# Reshaping a minibinder against FliN

FliN is a switch protein of the bacterial flagellar motor. The target here was a FliN sequence from Spirochaetales, possibly a single domain of the protein. Its binding site consisted mostly of strands and loops, with a short helical stretch.

Target sequence: MKLDAVKDVTVPVTVVLGENRIRIEDLHRMGEGSIVELTSIAGEPVELYASGEKVAEGEVVIIDENFGLRITKLSDEGGRYAGIPRLL

Starting binder, 70 residues: SPKALELAAGRRRAAPNSSDDEAFRIRRITFEQPSPDTAVLVAEYNNGSRLRFTVTDGLLRVTLDIAPAS

Structure prediction before any mutation:
Amino acid sequence: MKLDAVKDVTVPVTVVLGENRIRIEDLHRMGEGSIVELTSIAGEPVELYASGEKVAEGEVVIIDENFGLRITKLSDEGGRYAGIPRLL
Amino acid sequence: SPKALELAAGRRRAAPNSSDDEAFRIRRITFEQPSPDTAVLVAEYNNGSRLRFTVTDGLLRVTLDIAPAS
């Protein structure tokens, strides 16, 4: 049993919400209240990446005062999901 | 439909249990343009999560970096 004791480890995750095309000028003008249309992910699950590699898909949810991700599909390209602590 | 709009705007709806809206307000916006065809705007929420808009050669990709629980 290793120690690990990895108990309270929280892992930062990056979720791709969508894509579109815009000019840098338009990006520079964005601020609070700006609206951006995303055309690549209408109604589809968001993708979760770890270390630059897609590892799962899911839905963004709110847990208490934070964003969370409800995983709905694991990417099974090599069993890498076995390294995700929560999936044990 | 515009899916990322509410995240980027910190927008909220009239939900009665939205007292947590303070955590989802934008605390800071930064903009950088490391090259003529690449720019990044980051909107950081009070809860520490960051909404990142990256444009490269006119292609926008929007990502959300979920902060550890505070």
């Amino acid at each position: 049993m290793k120690l690990d004791a990895v108990k309270d480890v929280t892992v930062p995750v990056t979720v791709v919400l969508g894509e579109n095309r815009i000019r840098i000028e338009d990006l520079h003008r964005m601020g609070e209240g700006s609206i951006v249309e995303l055309t690549s992910i209408a109604g589809e699950p968001v993708e979760l990446y770890a270390s630059g590699e897609k590892v799962a898909e899911g839905e963004v949810v709110i847990i208490d005062e934070n964003f969370g991700l409800r995983i709905t599909k694991l990417s099974d390209e090599g069993g890498r999901y076995a390294g995700i602590p929560r999936l044990l | 439909s515009p899916k990322a709009l509410e995240l980027a705007a910190g927008r909220r709806r009239a939900a009665p249990n939205s007292s947590d809206d303070e955590a989802f307000r934008i605390r800071r916006i930064t903009f950088e343009q490391p090259s003529p065809d690449t720019a990044v705007l980051v909107a950081e929420y009070n809860n520490g999560s960051r909404l990142r808009f990256t444009v490269t050669d006119g292609l926008l990709r929007v990502t959300l970096d979920i902060a550890p629980a505070s």

The binder's last strand paired with the target's backbone between V13 and N20, while hydrophobic binder side chains met the target's I24, L27 and F67. Each step applied a few changes to the best design so far. All structures and outcomes here were computed, and none was tested in the lab.

## Step 1: L7V and R12L

In the prediction, L7V with R12L appeared to improve binding. Binder L7 had rested against target F67, whereas the smaller valine only brushed V36 and L38. R12 had no stable partner, and its replacement lightly touched target L17 and V60. Leucine suits those greasy neighbors better than arginine, though such faint contacts hardly explain the gain. Both changes were kept.

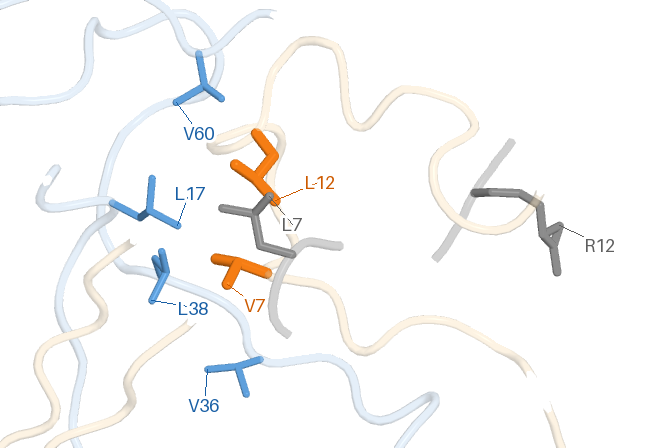
L7V and R12L near target L17, V36, L38 and V60, with the old binder overlaid on the new pose, old side chains in gray, new ones in orange and target residues in blue. The close-ups each come from a single predicted structure, whose polar contacts are dashed; the description keeps to bonds found in a majority of the models.

## Step 2: V62M and I66V

Edited with V62M and I66V, the binder was expected to bind less strongly. Both positions kept their backbone hydrogen bonds, and methionine reached target L17 and L38 as valine had. The shorter V66 retained target F67 but lost its packing with V13 and G68. Thinner packing may have been the cost, or methionine's weaker preference for strands.

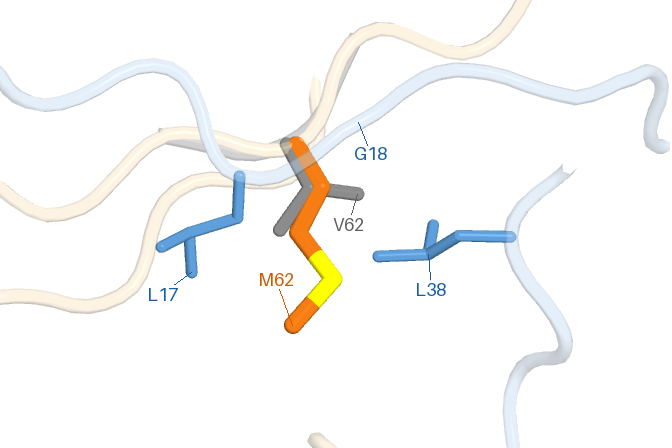
V62M beside target L17, G18 and L38.

## Step 3: F31V and F53L

According to the prediction, the F31V and F53L variant bound about as well as the best design so far. Binder position 31 lost target L27 but kept H28, and position 53 lost M30 but kept L27. Binder Q33 gained a hydrogen bond to target H28. Neither aromatic ring seemed essential, but the pair was not adopted.

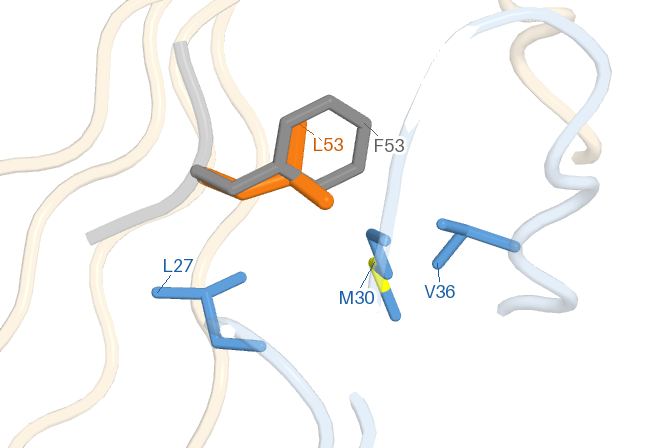
F53L near target L27, M30 and V36.

## Step 4: A4E, L12M and F53L

The modelled interaction of the A4E, L12M and F53L variant roughly kept its strength. Binder M12 settled against target L17, V60 and F67, and binder L41 picked up the M30 contact that position 53 gave up. The new E4 touched target I35 but sat near the like charge of E37. Gains and losses may have cancelled, and none of the changes was retained.

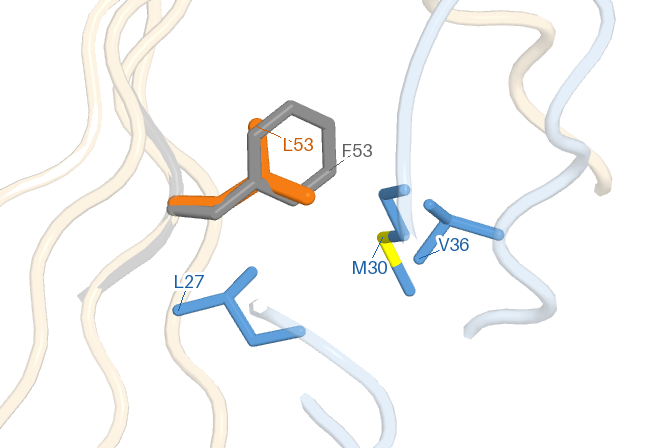
F53L with target L27, M30 and V36.

## Step 5: A23R and T63E

With A23R and T63E, predicted binding came out weaker. Binder R23 touched target E65 without forming a salt bridge, and binder N47 lost its hydrogen bond to that residue's backbone. Binder E63 still lay against target T14 and V16. Glutamate favors strands less than threonine and brings a charge beside a valine, so either change could have been responsible.

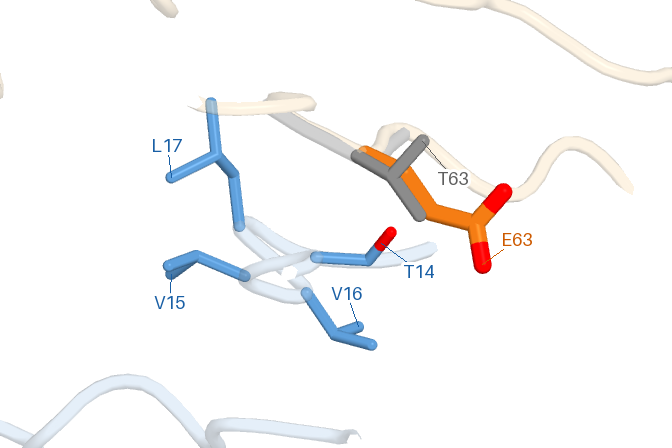
T63E alongside target T14, V15, V16 and L17.

## Step 6: K3Q and L64F

K3Q with L64F appeared to impair modelled binding. Binder position 3 lost only a glancing contact with target E32. F64 preserved leucine's backbone pairing with target V15 and its contacts with L17 and F67, but binder I66 lost F67, and binder D21 approached the like charge of target E65. The ring may have crowded its neighbors.

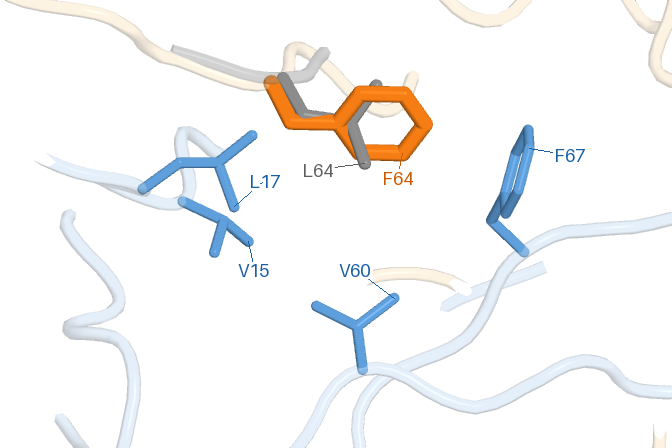
L64F among target V15, L17, V60 and F67.

## Step 7: F24M, A39S and L59K

Given F24M, A39S and L59K, the binder was predicted to hold the target less tightly. The pose shifted, and binder M24 kept target I62, E65 and F67 but lost N66. Binder S39 only grazed target I24 and L27, while K59 gave up leucine's packing against target R21. Serine beside hydrophobic residues and lysine beside arginine were both plausible liabilities.

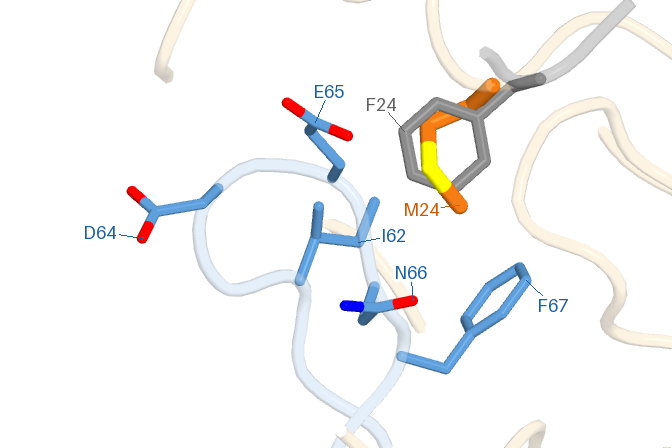
F24M near target I62, D64, E65, N66 and F67.

## Step 8: S1G, A15V and P16I

The prediction had the S1G, A15V and P16I variant binding better than the best design so far. The pose shifted here too. Binder P16 had touched target I62, but I16 lay against G31 and E32 and made backbone hydrogen bonds with G33 and S34. Binder V15 gained target I35, binder G10 paired with the backbone of target A42, and position 1 stayed out of contact.

Proline cannot donate a backbone hydrogen bond, while valine and isoleucine favor strands, so the changes probably helped the binder's second strand pair with the target. All three were carried forward.

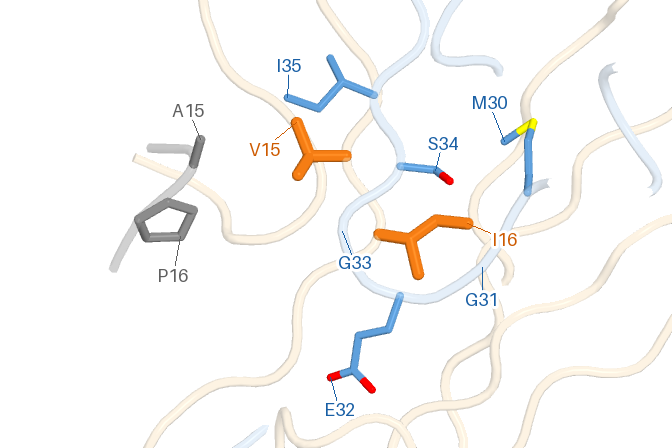
P16I and A15V along target M30 through I35, with the old binder overlaid on the new pose.

## Step 9: P2L and L5V

The computed interaction of the P2L and L5V variant gained strength. Binder P2 had touched target V60, whereas L2 rested against F67 and hydrogen-bonded to its backbone. Binder V5 kept target L17 and added I62 and F67. Next door, binder K3 gained hydrogen bonds to target N66 and the backbone of D64. Anchoring the N-terminus apparently outweighed some lost packing with target L38 and E65, and this became the best design so far.

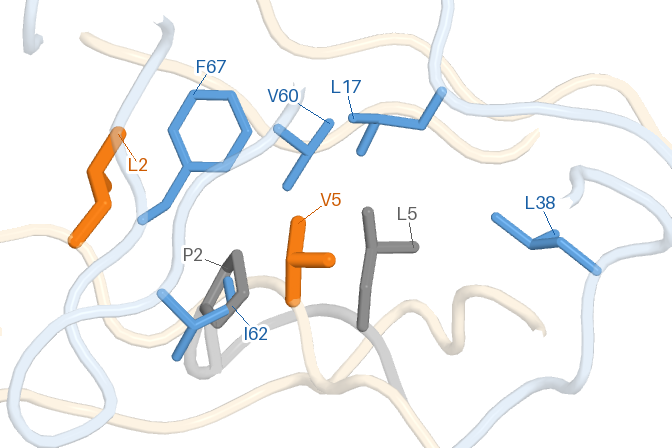
L5V and P2L near target L17, L38, V60, I62 and F67.

## Step 10: R11W and P36F

With R11W and P36F, predicted binding came out far weaker. Binder R11 had touched target I41, and tryptophan spread across T39 and S40 as well. Position 36 still only skimmed target I24. Meanwhile, binder L2 lost its hold on target F67, and binder K3 lost its bond to target D64. The added bulk may have unsettled the N-terminus.

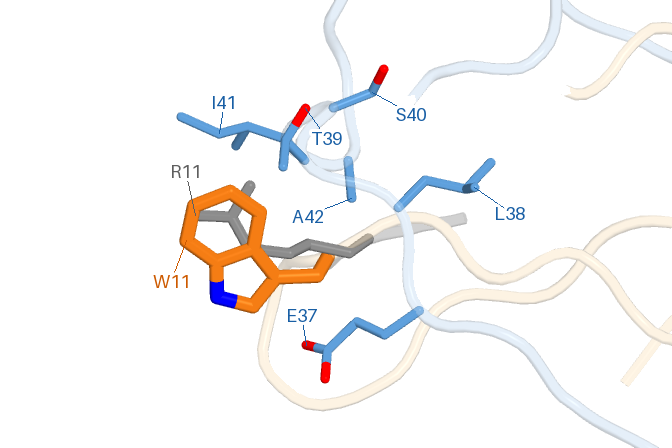
R11W beside target E37 through A42.

## Step 11: R13I and S18Q

R13I with S18Q appeared to impair predicted binding severely. Binder I13 still touched target I35 and E37, but could not make arginine's salt bridge with E37. Binder Q18 hydrogen-bonded to target E32, though the bond from its own backbone was gone. Binder K3 also lost its bonds to target D64 and N66. With so many polar links broken together, no single cause stood out.

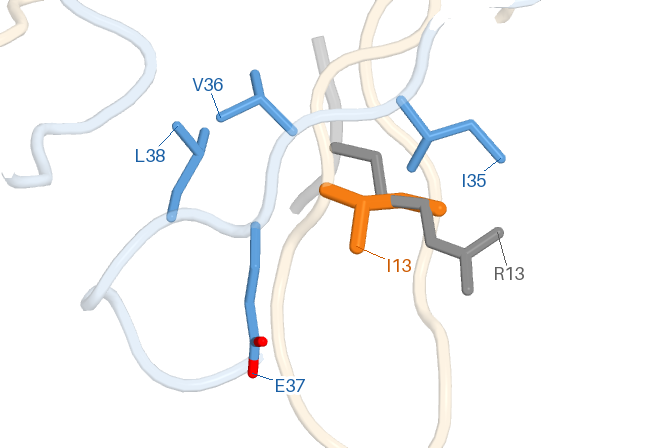
R13I facing target I35, V36, E37 and L38.

## Step 12: K3L and I16P

Once edited with K3L and I16P, the binder was expected to bind much less strongly. The pose moved. Binder position 3 left its hydrogen bonds and its salt bridge with target E65, pairing instead with L38 and S40. The restored proline lost the backbone bonds to target G33 and S34 and merely brushed V60. This fitted the strand-pairing explanation from step 8, although losing the lysine could also have mattered.

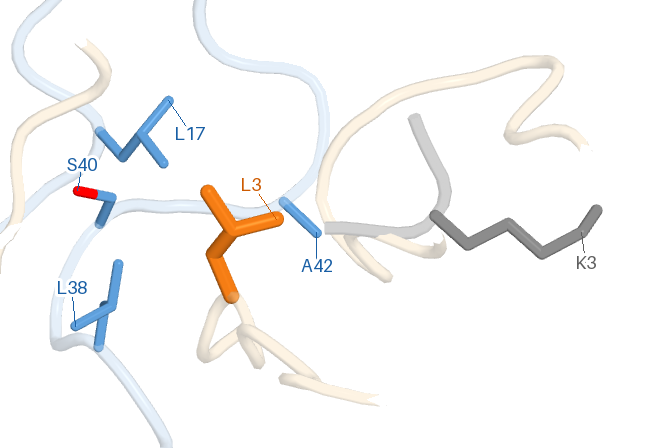
K3L near target L17, L38, S40 and A42, with the old binder overlaid on the new pose.

## Step 13: L41Y and F53S

According to the prediction, the L41Y and F53S variant bound much like the best design so far. At binder position 53, serine gave up target M30 and V36 and scarcely reached L27. Binder Y41 kept target L27 and M30 and added hydrogen bonds to the backbone of M30 and G31. Tyrosine may have compensated for the missing ring, but the pair was not kept.

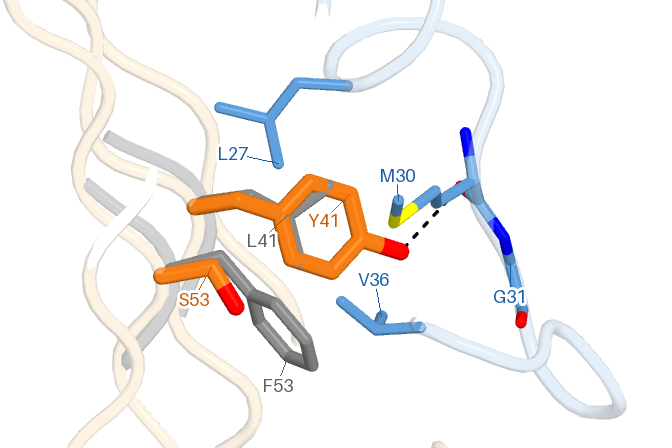
L41Y and F53S around target L27, M30, G31 and V36.

## Step 14: R11H and F53Q

The modelled interaction of the R11H and F53Q variant lost strength. Binder H11 traded packing against target I41 for hydrogen bonds to the backbone of T39 and S40. Binder Q53 retained only target L27, and binder L2 lost its packing with target F67. The new polar bonds apparently did not repay the lost hydrophobic contact.

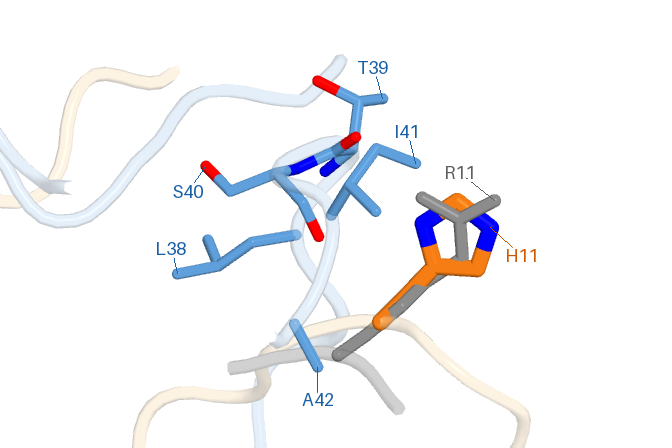
R11H beside target L38 through A42.

## Step 15: V7I, D37E and P68I

With V7I, D37E and P68I, computed binding came out weaker. Binder position 7 still touched target A42, and position 37 remained at the fringe of I24. The clearest difference was at binder position 68, where proline had lain along target T10, V11 and P12, but isoleucine met only V13. Proline's rigid ring may have suited that loop better.

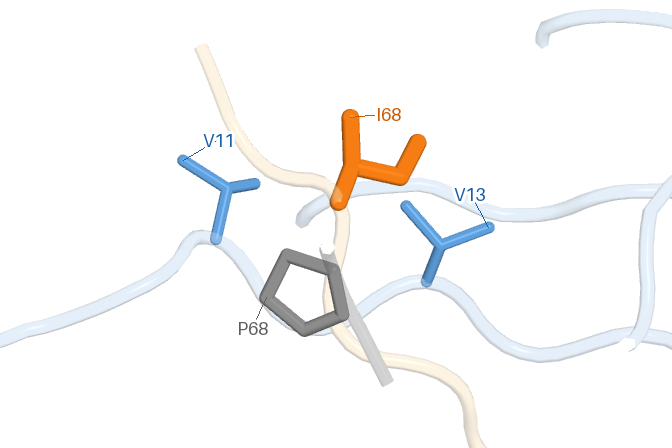
P68I near target V11 and V13, with the old binder overlaid on the new pose.

## Step 16: F53Y and T63I

F53Y with T63I appeared to weaken predicted binding sharply. Binder Y53 kept target L27 and M30 but lost V36, while I63 kept T14 but lost V16. Binder L2 and K3 also shed their hydrogen bonds to target F67, D64 and N66. Both replacements for T63 had now accompanied a drop, hinting that threonine fitted best, though the local contacts did not explain a fall this large.

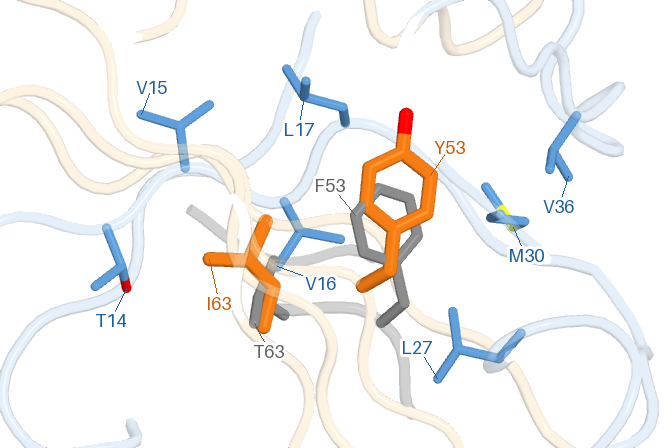
F53Y and T63I with target T14 through L17, L27, M30 and V36.

## Step 17: V7W, Q33L and L64F

Carrying V7W, Q33L and L64F, the binder was expected to bind less strongly. Binder W7 added target V60 and I62 to its A42 contact, and position 33 stayed marginal near I24. Binder F64 kept its backbone pairing but lost target L17 and F67, and binder K3 lost its bond to target D64. As in step 6, phenylalanine may have been too bulky.

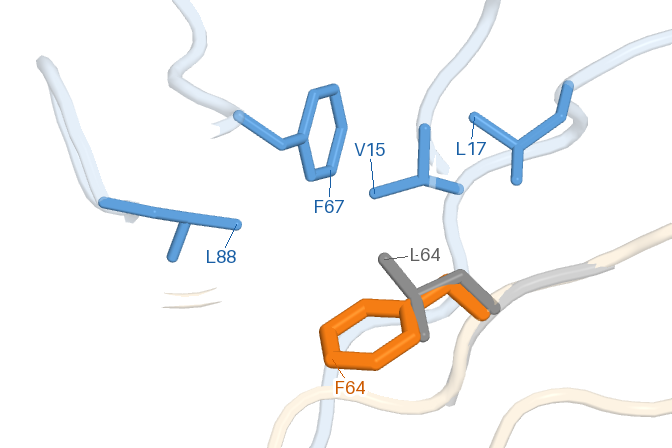
L64F near target V15, L17, F67 and L88.

## Step 18: V5W, I26R and A39V

The prediction put the V5W, I26R and A39V variant far below the best design so far. Binder R26 turned a packing contact with target E32 into a salt bridge, and V39 added target L27 to I24. Binder W5, however, exchanged target L17 and I62 for V60 while keeping F67, and binder L2 and K3 lost their hydrogen bonds. Tryptophan plausibly pried the N-terminus loose.

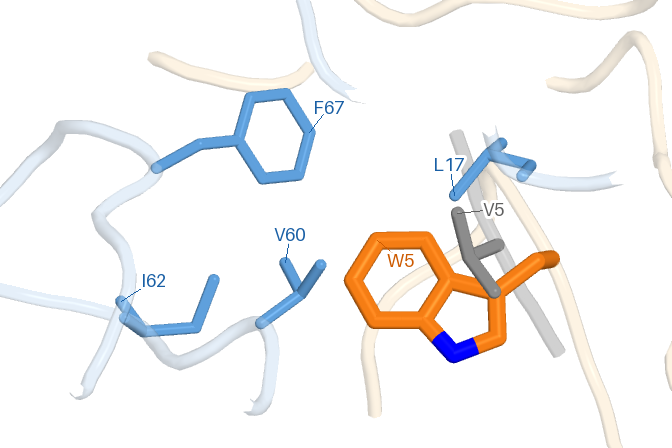
V5W among target L17, V60, I62 and F67.

## Step 19: R13L and I29N

The computed interaction of the R13L and I29N variant held about the same strength. Binder L13 kept target I35 and E37 without the salt bridge, while binder R11 gained contact with E37. Binder N29 only grazed target G31 and E32, where isoleucine had made firmer contact. The salt bridge therefore seemed dispensable, and unlikely to explain step 11 by itself. These changes were not adopted.

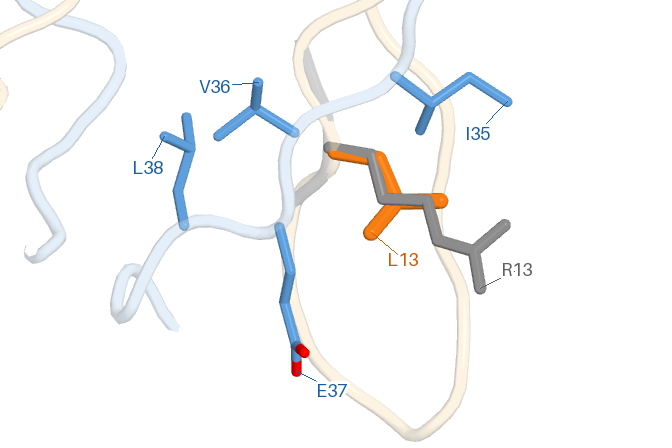
R13L facing target I35, V36, E37 and L38.

## The final design

The best design overall came from step 9 and carried S1G, P2L, L5V, L7V, R12L, A15V and P16I. It was predicted to bind far better than the starting binder, with a confidently modelled interface.

Final sequence: GLKAVEVAAGRLRAVINSSDDEAFRIRRITFEQPSPDTAVLVAEYNNGSRLRFTVTDGLLRVTLDIAPAS

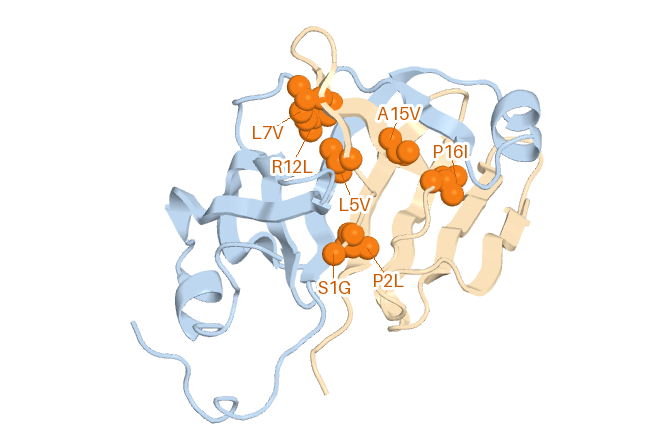
The final complex, with the target in pale blue, the binder in pale orange and side chains that differ from the start as orange spheres.

## What FliN wants from a binder

The predictions favored backbone pairing along two stretches of the target: V13 to I22, met by binder residues 58 to 66, and G33 to A42, met by residues 10 to 16. The latter was best served by strand-forming side chains such as binder V15 and I16, with no proline at 16.

They also favored an anchored N-terminus, with binder L2 against target F67, a compact V5 among target L17, I62 and F67, and K3 making polar contacts with target D64, E65 and N66. Every large predicted drop involved losing some or all of K3's hydrogen bonds.

Along the last strand, the preferred binder residues were aliphatic V62, L64 and I66, a small polar T63 and proline at 68. The target's patch around L27 and M30 was more forgiving, accepting leucine at binder position 53, or serine when accompanied by Y41.

The main thing to avoid was extra bulk near the anchor and the paired strands. Variants with tryptophan at binder position 5, 7 or 11, or phenylalanine at 64, were all predicted to bind less well. Because changes always came in groups, these preferences remain inferences about individual residues.